# Designing a minibinder against a Fis family transcriptional regulator

A binder at this site had to cover a narrow nonpolar strip on a helix while accommodating the acidic side chains beside it and an arginine near either end. Burying nonpolar surface is generally favorable, but a charge that loses its surrounding water needs a polar partner in return. The target was a Fis family transcriptional regulator from Paraburkholderia youngii, and the starting design was a helical minibinder of 92 residues. All structures and effects on binding described here were computed, not measured in a laboratory.

Target sequence: MSQTMDALNHAALHRALLVPVSRLTGLTRKAQEKRIAFGLTAAGNCGTCLRRNCVSNHQSSMARTIPFYTSPQAVRARRSKTLLLPMPRAQADELSLQVHIALDAMRRVQGNLNAAQTLCQAMIVVGLLAEAGYGSATVDQMQDAEEVIGSAFDRGRDTGVWMLDDDGFAQFATIVSTYDHQLRRAPVAAIADASDRLDRFRAGETFEQTARRRA

Starting binder: MEEFDFSKLSRADLLDRLYIEFKASSKILEQLKEAIEEGDDEEAPELPQELIEFAERLDALISRLSDDSSEYLVEFVQKYYDRISRIIKRVE

Folding the sequences together gives this model.
């Protein structure tokens, strides 16, 4: 049986998630420890923000950056003890809210590149966690979602209109609901692994390649 | 004060405010949960006034989001509000 994520069009997803090569090749051990502190706004938010208040409230948005993104002490304290437990409910709710805001933006005129990238990253994390045994996502569901988000990127880049149609919105509402459940139930270690695989995928690896390094 | 009148906020500022309120209330809820678990069974913990005020602001935010036809976001936020309301009733 093929892995669900291997069935996806890697070139389309790589193009959607644009990753500066120099940043990824410069990762240090210290930066790798920070990556365990999971956050959808990490390197994926370079150069774009969810919306215009990022321009007017950019420092507020940066000050409100998810604690997991920049908290090395929290990462180290949780590495040995809490990695087998789910994250605190408060942390899960904050991450879920960000994805729900991105979904809402993508059904309205407020959609943008950052919202589309947030949904794309959430979709990938859902698939990776489902492959790891946390929650469920079928090959068909992932392929349909990939087609939806790929079309949204093409339209957004071509026209400036970043929106999901009703069918695409419904598909991503299901994905976001799965994401909510995964964040509340999966061990921190599993989420950190999925986040690491997402980062490596953004750096140009295939999903199959990201799985091999875990061994 | 502007914290209780969300009618004039732009959509972007409204969503930014929602995120801020989630972070603040999540911290309060975790602190209350710890106090309940640590606390003497003979003595009910006092309900933080900040949590009551948050529930009022969140209710106003939900109303404003509903006016903007944000059904899926409202559903998510409503479930969060319902959890807070149950906690408030349990402590009262």
């Amino acid at each position: 049986m093929s892995q669900t994520m291997d069935a996806l069009n890697h070139a389309a997803l790589h193009r959607a998630l644009l990753v500066p090569v120099s940043r990824l090749t410069g990762l240090t051990r210290k930066a790798q420890e920070k990556r365990i502190a999971f956050g959808l706004t990490a390197a994926g938010n370079c150069g774009t923000c969810l919306r215009r208040n990022c321009v007017s409230n950019h420092q507020s948005s940066m000050a409100r950056t998810i604690p997991f993104y920049t908290s090395p002490q929290a990462v180290r304290a949780r590495r040995s003890k809490t990695l087998l437990l789910p994250m605190p409910r408060a942390q899960a709710d904050e991450l879920s809210l960000q994805v729900h805001i991105a979904l809402d933006a993508m059904r309205r005129v407020q959609g943008n590149l950052n919202a589309a990238q947030t949904l794309c990253q959430a979709m990938i994390v859902v698939g990776l966690l489902a492959e790891a045994g946390y929650g469920s996502a079928t090959v068909d569901q992932m392929q349909d979602a990939e087609e939806v988000i790929g079309s949204a990127f093409d339209r957004g880049r071509d026209t400036g209109v970043w929106m999901l149609d009703d069918d695409g919105f419904a598909q991503f509402a299901t994905i976001v609901s799965t994401y909510d459940h995964q964040l509340r139930r999966a061990p921190v270690a599993a989420i950190a692994d999925a986040s690491d695989r997402l980062d490596r995928f953004r750096a140009g690896e295939t999903f199959e390649q990201t799985a091999r390094r875990r061994a | 004060m502007e914290e209780f009148d969300f009618s004039k906020l732009s959509r972007a500022d409204l969503l930014d405010r929602l995120y801020i309120e989630f972070k603040a209330s999540s911290k309060i809820l975790e602190q209350l949960k710890e106090a309940i678990e640590e606390g003497d069974d003979e003595e009910a913990p006092e309900l933080p006034q900040e949590l009551i005020e948050f529930a009022e602001r969140l209710d106003a935010l939900i109303s404003r989001l509903s006016d903007d036809s944000s059904e899926y976001l409202v559903e998510f936020v409503q479930k969060y509000y319902d959890r807070i309301s149950r906690i408030i009733k349990r402590v009262e």

Each variant was made from the best design so far, called the parent, and compared with it. Mutations always refer to the binder.

## The nonpolar strip and its acidic borders

The predicted affinity conferred by Leu18Tyr/Phe76His roughly equaled that of the starting design, which remained the parent. Binder Tyr18 lay against target Leu97, as the leucine had. In binder helix 3, Phe76 had covered target Ser96, Leu97 and His100, whereas the smaller histidine reached only Leu97. The binder shifted, losing two hydrogen bonds but gaining other contacts, including a salt bridge from its Asp68 to target Arg108, which may have offset the losses.

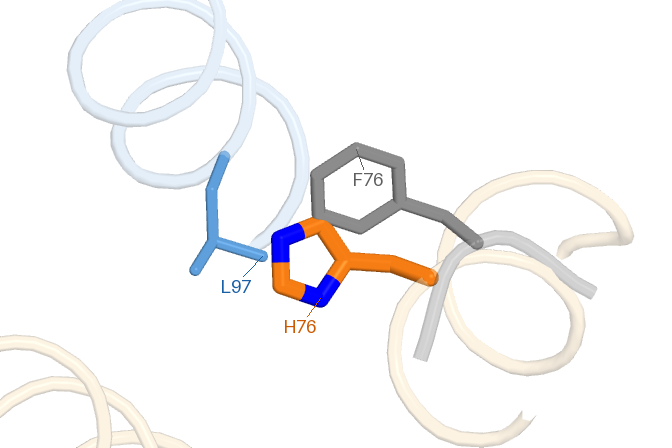
Phe76His beside target Leu97, with the old binder laid onto the new pose, the old side chain in gray, the new one in orange and target residues in blue. These views use one predicted model apiece and draw its polar contacts as dashes; the text goes by what most predictions agree on, which may be fewer bonds.

Due to Phe76Glu, the modelled interaction was severely undermined. The variant could not be placed reliably on the target, so its contacts were unknown. The likely cost was exchanging a ring that covered target Leu97 for a carboxylate, which is hard to bury and would have been near target Asp93.

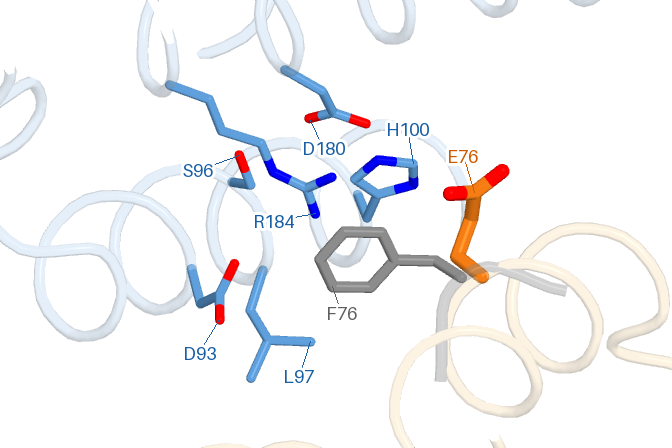
Phe76Glu laid onto the parent's pose, with target Asp93, Ser96, Leu97 and His100.

Introducing Ala12Val/Lys23Arg/Ser70Val brought a steep decline in predicted binding and left no dependable pose. In the parent's helix 1, Ala12 had no steady target contact and Lys23 rested against target Glu94. Binder Ser70, in the loop before helix 3, had hydrogen-bonded to target Asp104. A valine side chain cannot make that bond, a plausible cause, although the three mutations were not separated.

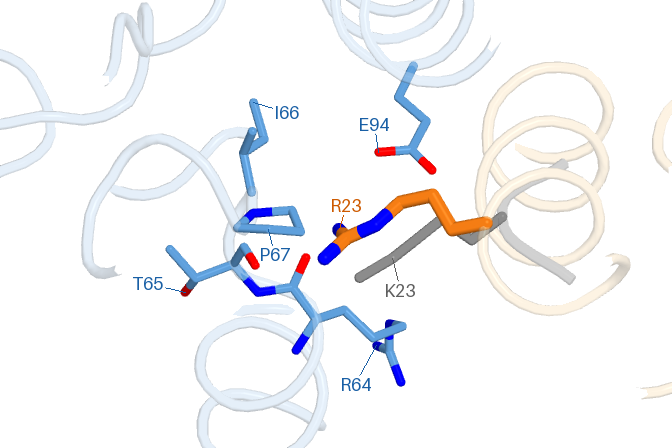
Lys23Arg laid onto the parent's pose, with target Glu94 and Arg64 through Pro67.

Asp16Tyr/Leu73Val/Phe76His, applied to the same parent, yielded a far looser binder in the prediction, with no trustworthy placement. Binder Asp16 had made no consistent contact, while Leu73 had sat against target His100 and Asp104, one helical turn from binder Phe76. Shrinking both neighbors may have removed too much of the helix 3 packing surface, though an effect of Asp16Tyr could not be excluded.

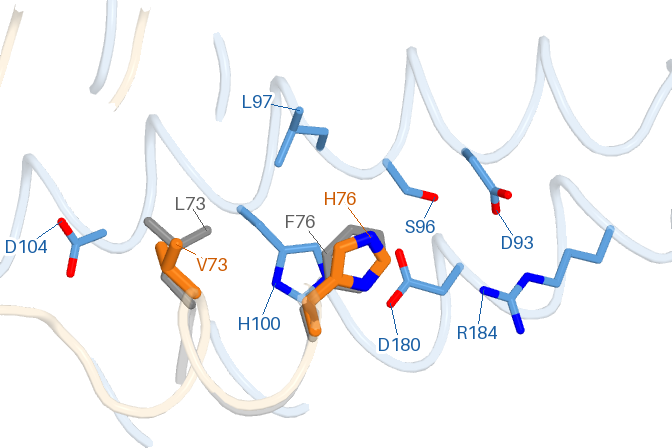
Leu73Val and Phe76His laid onto the parent's pose, with target Ser96, Leu97, His100 and Asp104.

Leu73Val alone was expected to weaken the complex with the target. The loss was plain, though smaller than with the preceding triple mutation, and the pose was again uncertain. Valine is shorter than leucine and less favorable in a helix, so it probably supported the contact with target His100 and Asp104 less well.

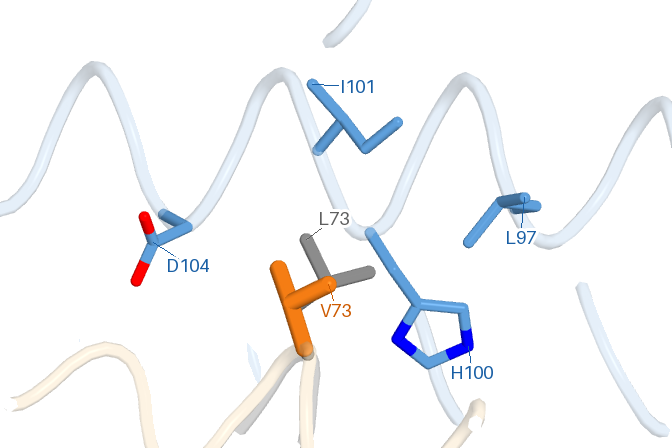
Leu73Val with target Leu97, His100, Ile101 and Asp104.

In variant Ser26Phe/Leu73Arg, computed affinity decreased sharply relative to the parent. No convincing arrangement of the complex emerged. Binder Ser26 had touched target Ala90, where a phenyl ring may have been too bulky, and arginine put a long, charged side chain in the space that binder Leu73 had filled. Either mutation could have been responsible.

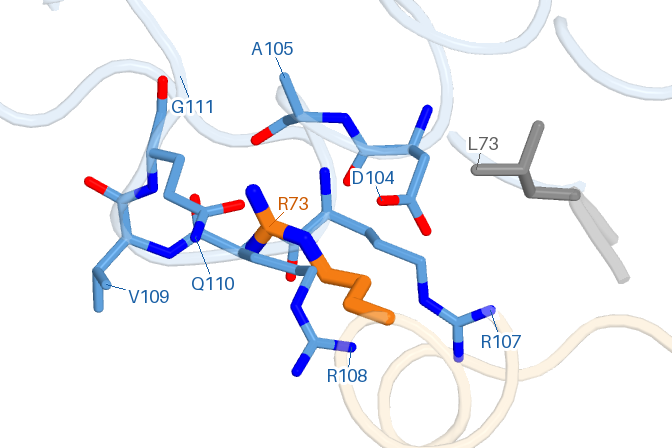
Leu73Arg laid onto the parent's pose, with target Asp104, Arg107, Arg108 and Gln110.

The predicted affinity conferred by Leu18Met/Phe22Trp/Leu73Glu trailed far behind that of the parent, and the binder's position was unresolved. Binder Leu18 and Phe22 had both met target Leu97, so two of its partners changed shape at once. Glutamate at binder position 73 would also have faced the like charge of target Asp104. Poor fit and repulsion were both possible explanations.

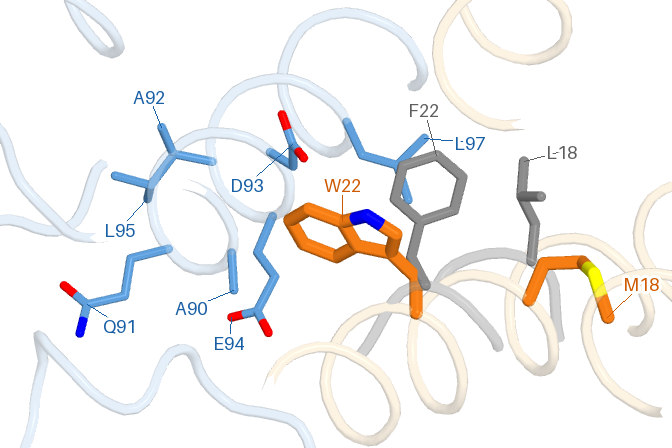
Leu18Met and Phe22Trp laid onto the parent's pose, with target Ala90, Asp93, Glu94 and Leu97.

## Target Asp104 and the Arg108 loop

Due to Ser70Arg, the predicted interaction was greatly weakened, and no reliable pose remained. Arginine might seem a natural partner for target Asp104, but the serine had bonded to that residue at short range. The much longer side chain probably fitted poorly, and it would have brought positive charge close to target Arg108.

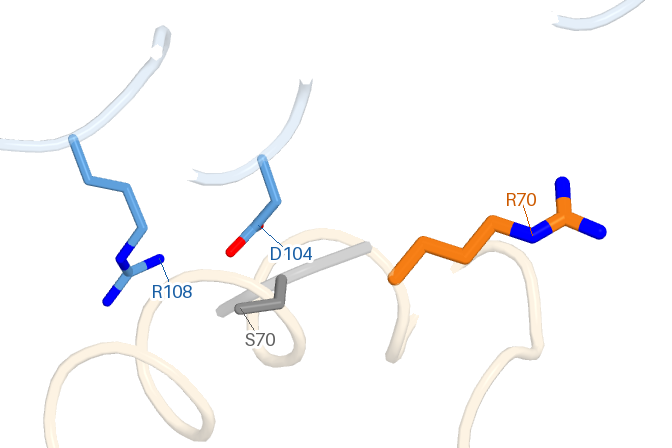
Ser70Arg laid onto the parent's pose, with target Asp104 and Arg108.

Introducing Arg11His/Glu34Asp gave an improvement in predicted binding, and this variant became the parent. Binder Arg11, in helix 1, had formed a salt bridge with target Asp104 and a hydrogen bond with Gln110, but lay close to the positive charge of target Arg108. In a shifted pose, His11 hydrogen-bonded to Asp104 and Arg108 and rested against Arg108 and Gln110. A mostly neutral histidine plausibly kept polar contacts while easing repulsion. Binder position 34 had no steady contact before or after, although its contribution was not tested separately.

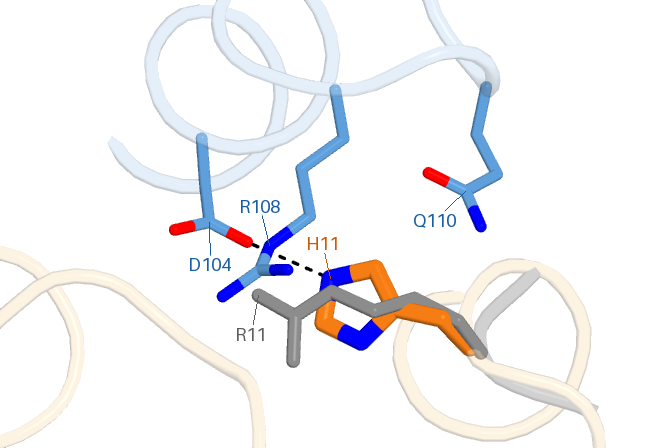
Arg11His with target Asp104, Arg108 and Gln110, the old binder laid onto the new pose.

## Along binder helix 3

Tyr72Lys, applied to this new parent, yielded a tighter predicted binder and was carried forward. The tyrosine had lain against target Phe169 and Ala173. Lysine kept the Ala173 contact, ran alongside target His100 and hydrogen-bonded to target Ser177. Its flexible carbon chain and terminal amine appeared to suit this partly polar patch, even though the accompanying shift cost contacts from binder helix 1, including Leu18 with target Ile101.

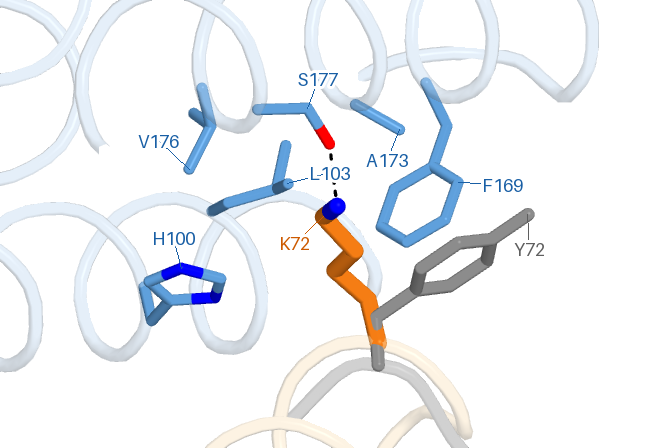
Tyr72Lys with target His100, Phe169, Ala173 and Ser177.

Tyr80Asn was expected to weaken the complex and was not kept. Binder Tyr80 had leaned on target Asp93, whereas the shorter asparagine hardly reached it. Lost contact may have contributed, as may the exchange of a ring for a side chain poorly suited to a helix.

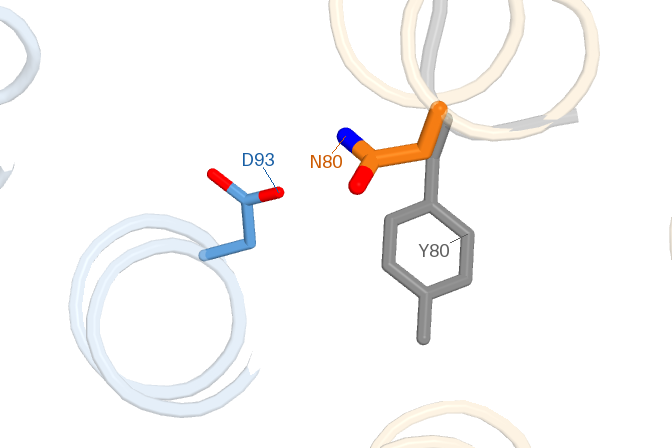
Tyr80Asn beside target Asp93.

In variant Leu15Ile/Phe76Tyr, modelled affinity fell far below that of the parent. Binder Tyr76 retained the phenylalanine's contacts and added a hydrogen bond to target Asp180. However, the pose changed, and binder position 15 moved from target Ile101 to Asp104 and Ala105. Binder Leu18 left target Leu97, and binder Tyr19 lost its hydrogen bond to target Gln98. This rearrangement of helix 1 may have outweighed the new bond, but neither mutation was isolated.

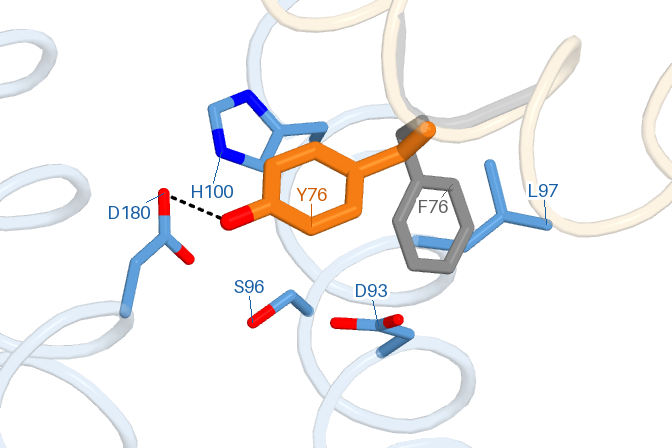
Phe76Tyr with target Asp93, Leu97, His100 and Asp180, the old binder laid onto the new pose.

The computed affinity conferred by Phe22Trp/Leu73Ile/Tyr80His trailed the parent's by a wide margin, with no credible pose to inspect. The replaced side chains had contacted target Leu97, the His100 and Asp104 pair, and Asp93, respectively. Isoleucine branches next to the backbone, as valine does, so it may have repeated the difficulty of Leu73Val. The larger tryptophan or the histidine could also have contributed.

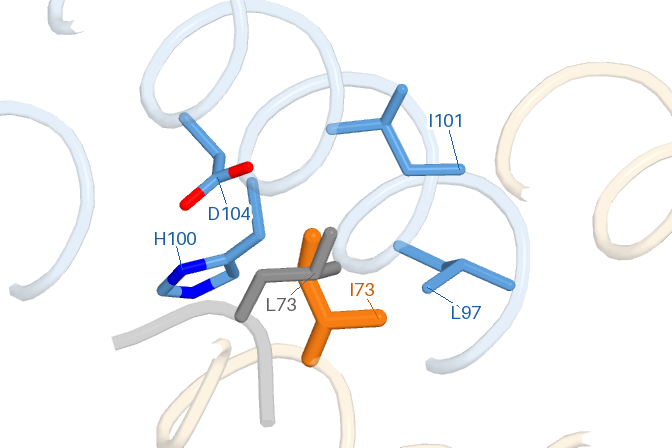
Leu73Ile with target Leu97, His100, Ile101 and Asp104.

## Binder helix 2 and the adjoining helix 3 face

With Ser63Asp, the predicted interaction was essentially undisturbed, and the parent was retained. Neither serine nor aspartate at this helix 2 position made a steady target contact, so the added charge probably remained in solvent. Binder Lys72 picked up a contact with target Phe169 without evident benefit.

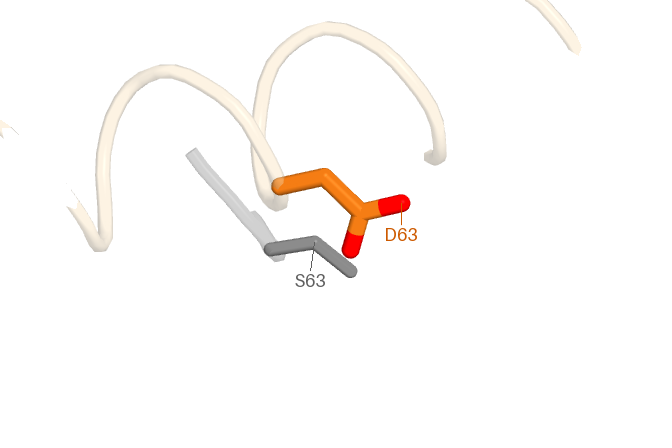
Ser63Asp, with no target residue close enough to be drawn.

Introducing Gln49Asp/Asp68Ser/Tyr80His improved predicted binding, and all three mutations passed into the parent. Binder position 49 had no consistent target contact in either form. Ser68 kept the hydrogen bond that Asp68 had made to target Arg108, which used the binder's backbone, while His80 gave up the tyrosine's contact with target Asp93.

These local changes did not explain the gain. It may have come from a shift in pose that brought binder Tyr19 into a hydrogen bond with target Glu94 and binder Phe22 against Asp93. The result also suggested that lost contact was not the whole explanation for Tyr80Asn.

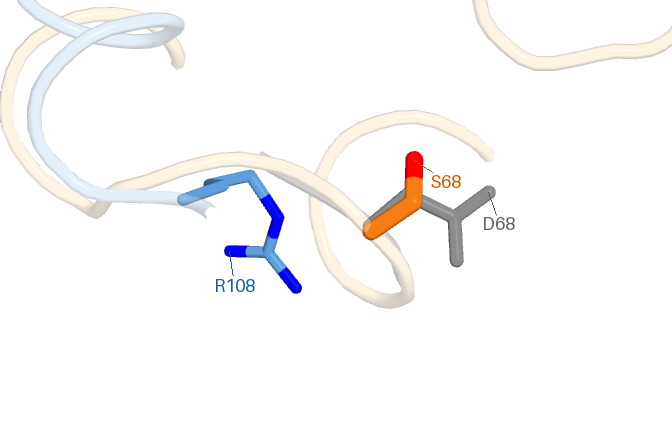
Asp68Ser beside target Arg108.

Ser66Lys/Phe76Tyr, applied to that design, yielded a binder predicted to be about equivalent to the parent, and it was not adopted. Binder position 66 formed no lasting target contact before or after. Tyr76 covered target Ser96, Leu97 and His100 as phenylalanine had, and added a hydrogen bond to the backbone of target Asp93. Tyrosine thus seemed tolerable here, suggesting that the earlier loss with Leu15Ile/Phe76Tyr depended on Leu15Ile or on the different parent.

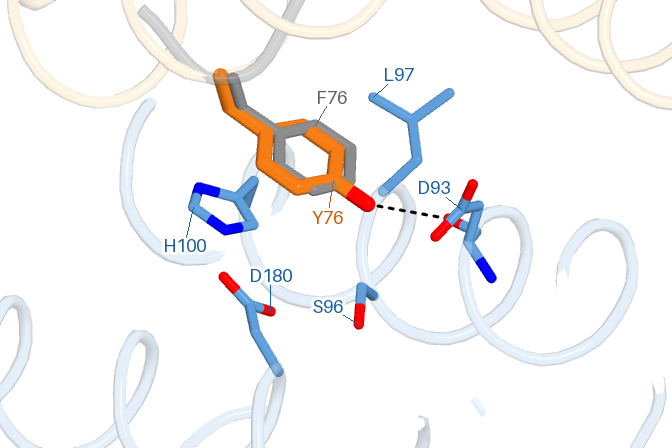
Phe76Tyr with target Asp93, Ser96, Leu97 and His100, the old binder laid onto the new pose.

## The interface as a whole

The best design carried Arg11His/Glu34Asp/Gln49Asp/Asp68Ser/Tyr72Lys/Tyr80His. It was predicted to bind far better than the starting design, and its interface was modelled with confidence.

Final binder: MEEFDFSKLSHADLLDRLYIEFKASSKILEQLKDAIEEGDDEEAPELPDELIEFAERLDALISRLSDSSSEKLVEFVQKHYDRISRIIKRVE

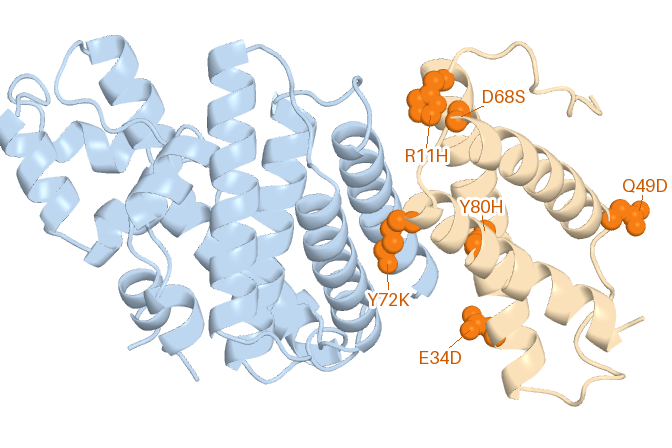
The whole final complex, with the target in pale blue, the binder in pale orange and side chains that differ from the start as orange spheres.

The predictions favored a nonpolar center on binder helix 3, with leucine at position 73 against target His100 and Asp104, and an aromatic ring at 76 over target Ser96, Leu97 and His100. Binder helix 1 supported this center, with Phe22 against target Asp93 and Leu97, and with Tyr19 and Lys23 offering a hydrogen bond and a salt bridge to target Glu94. Binder Arg83 paired with target Asp93 but was never varied.

Around the center, the predictions favored polar side chains matched to their surroundings: a small serine at binder position 70 for target Asp104, and a lysine at 72 long enough to reach target Ser177. Histidine at 11 also appeared suitable, although it arrived with another mutation and retained only its contact with target Gln110 in the final complex. Binder position 68 engaged target Arg108 through the backbone and did not need an acidic side chain.

The changes most clearly disfavored were those tested alone: glutamate at binder position 76, valine at 73, arginine at 70 and asparagine at 80. Every variant that replaced Leu73 or Ser70 had weaker predicted binding, though most carried other mutations too. Overall, the predictions favored preserving the fit of these two residues and keeping new charges out of the nonpolar center.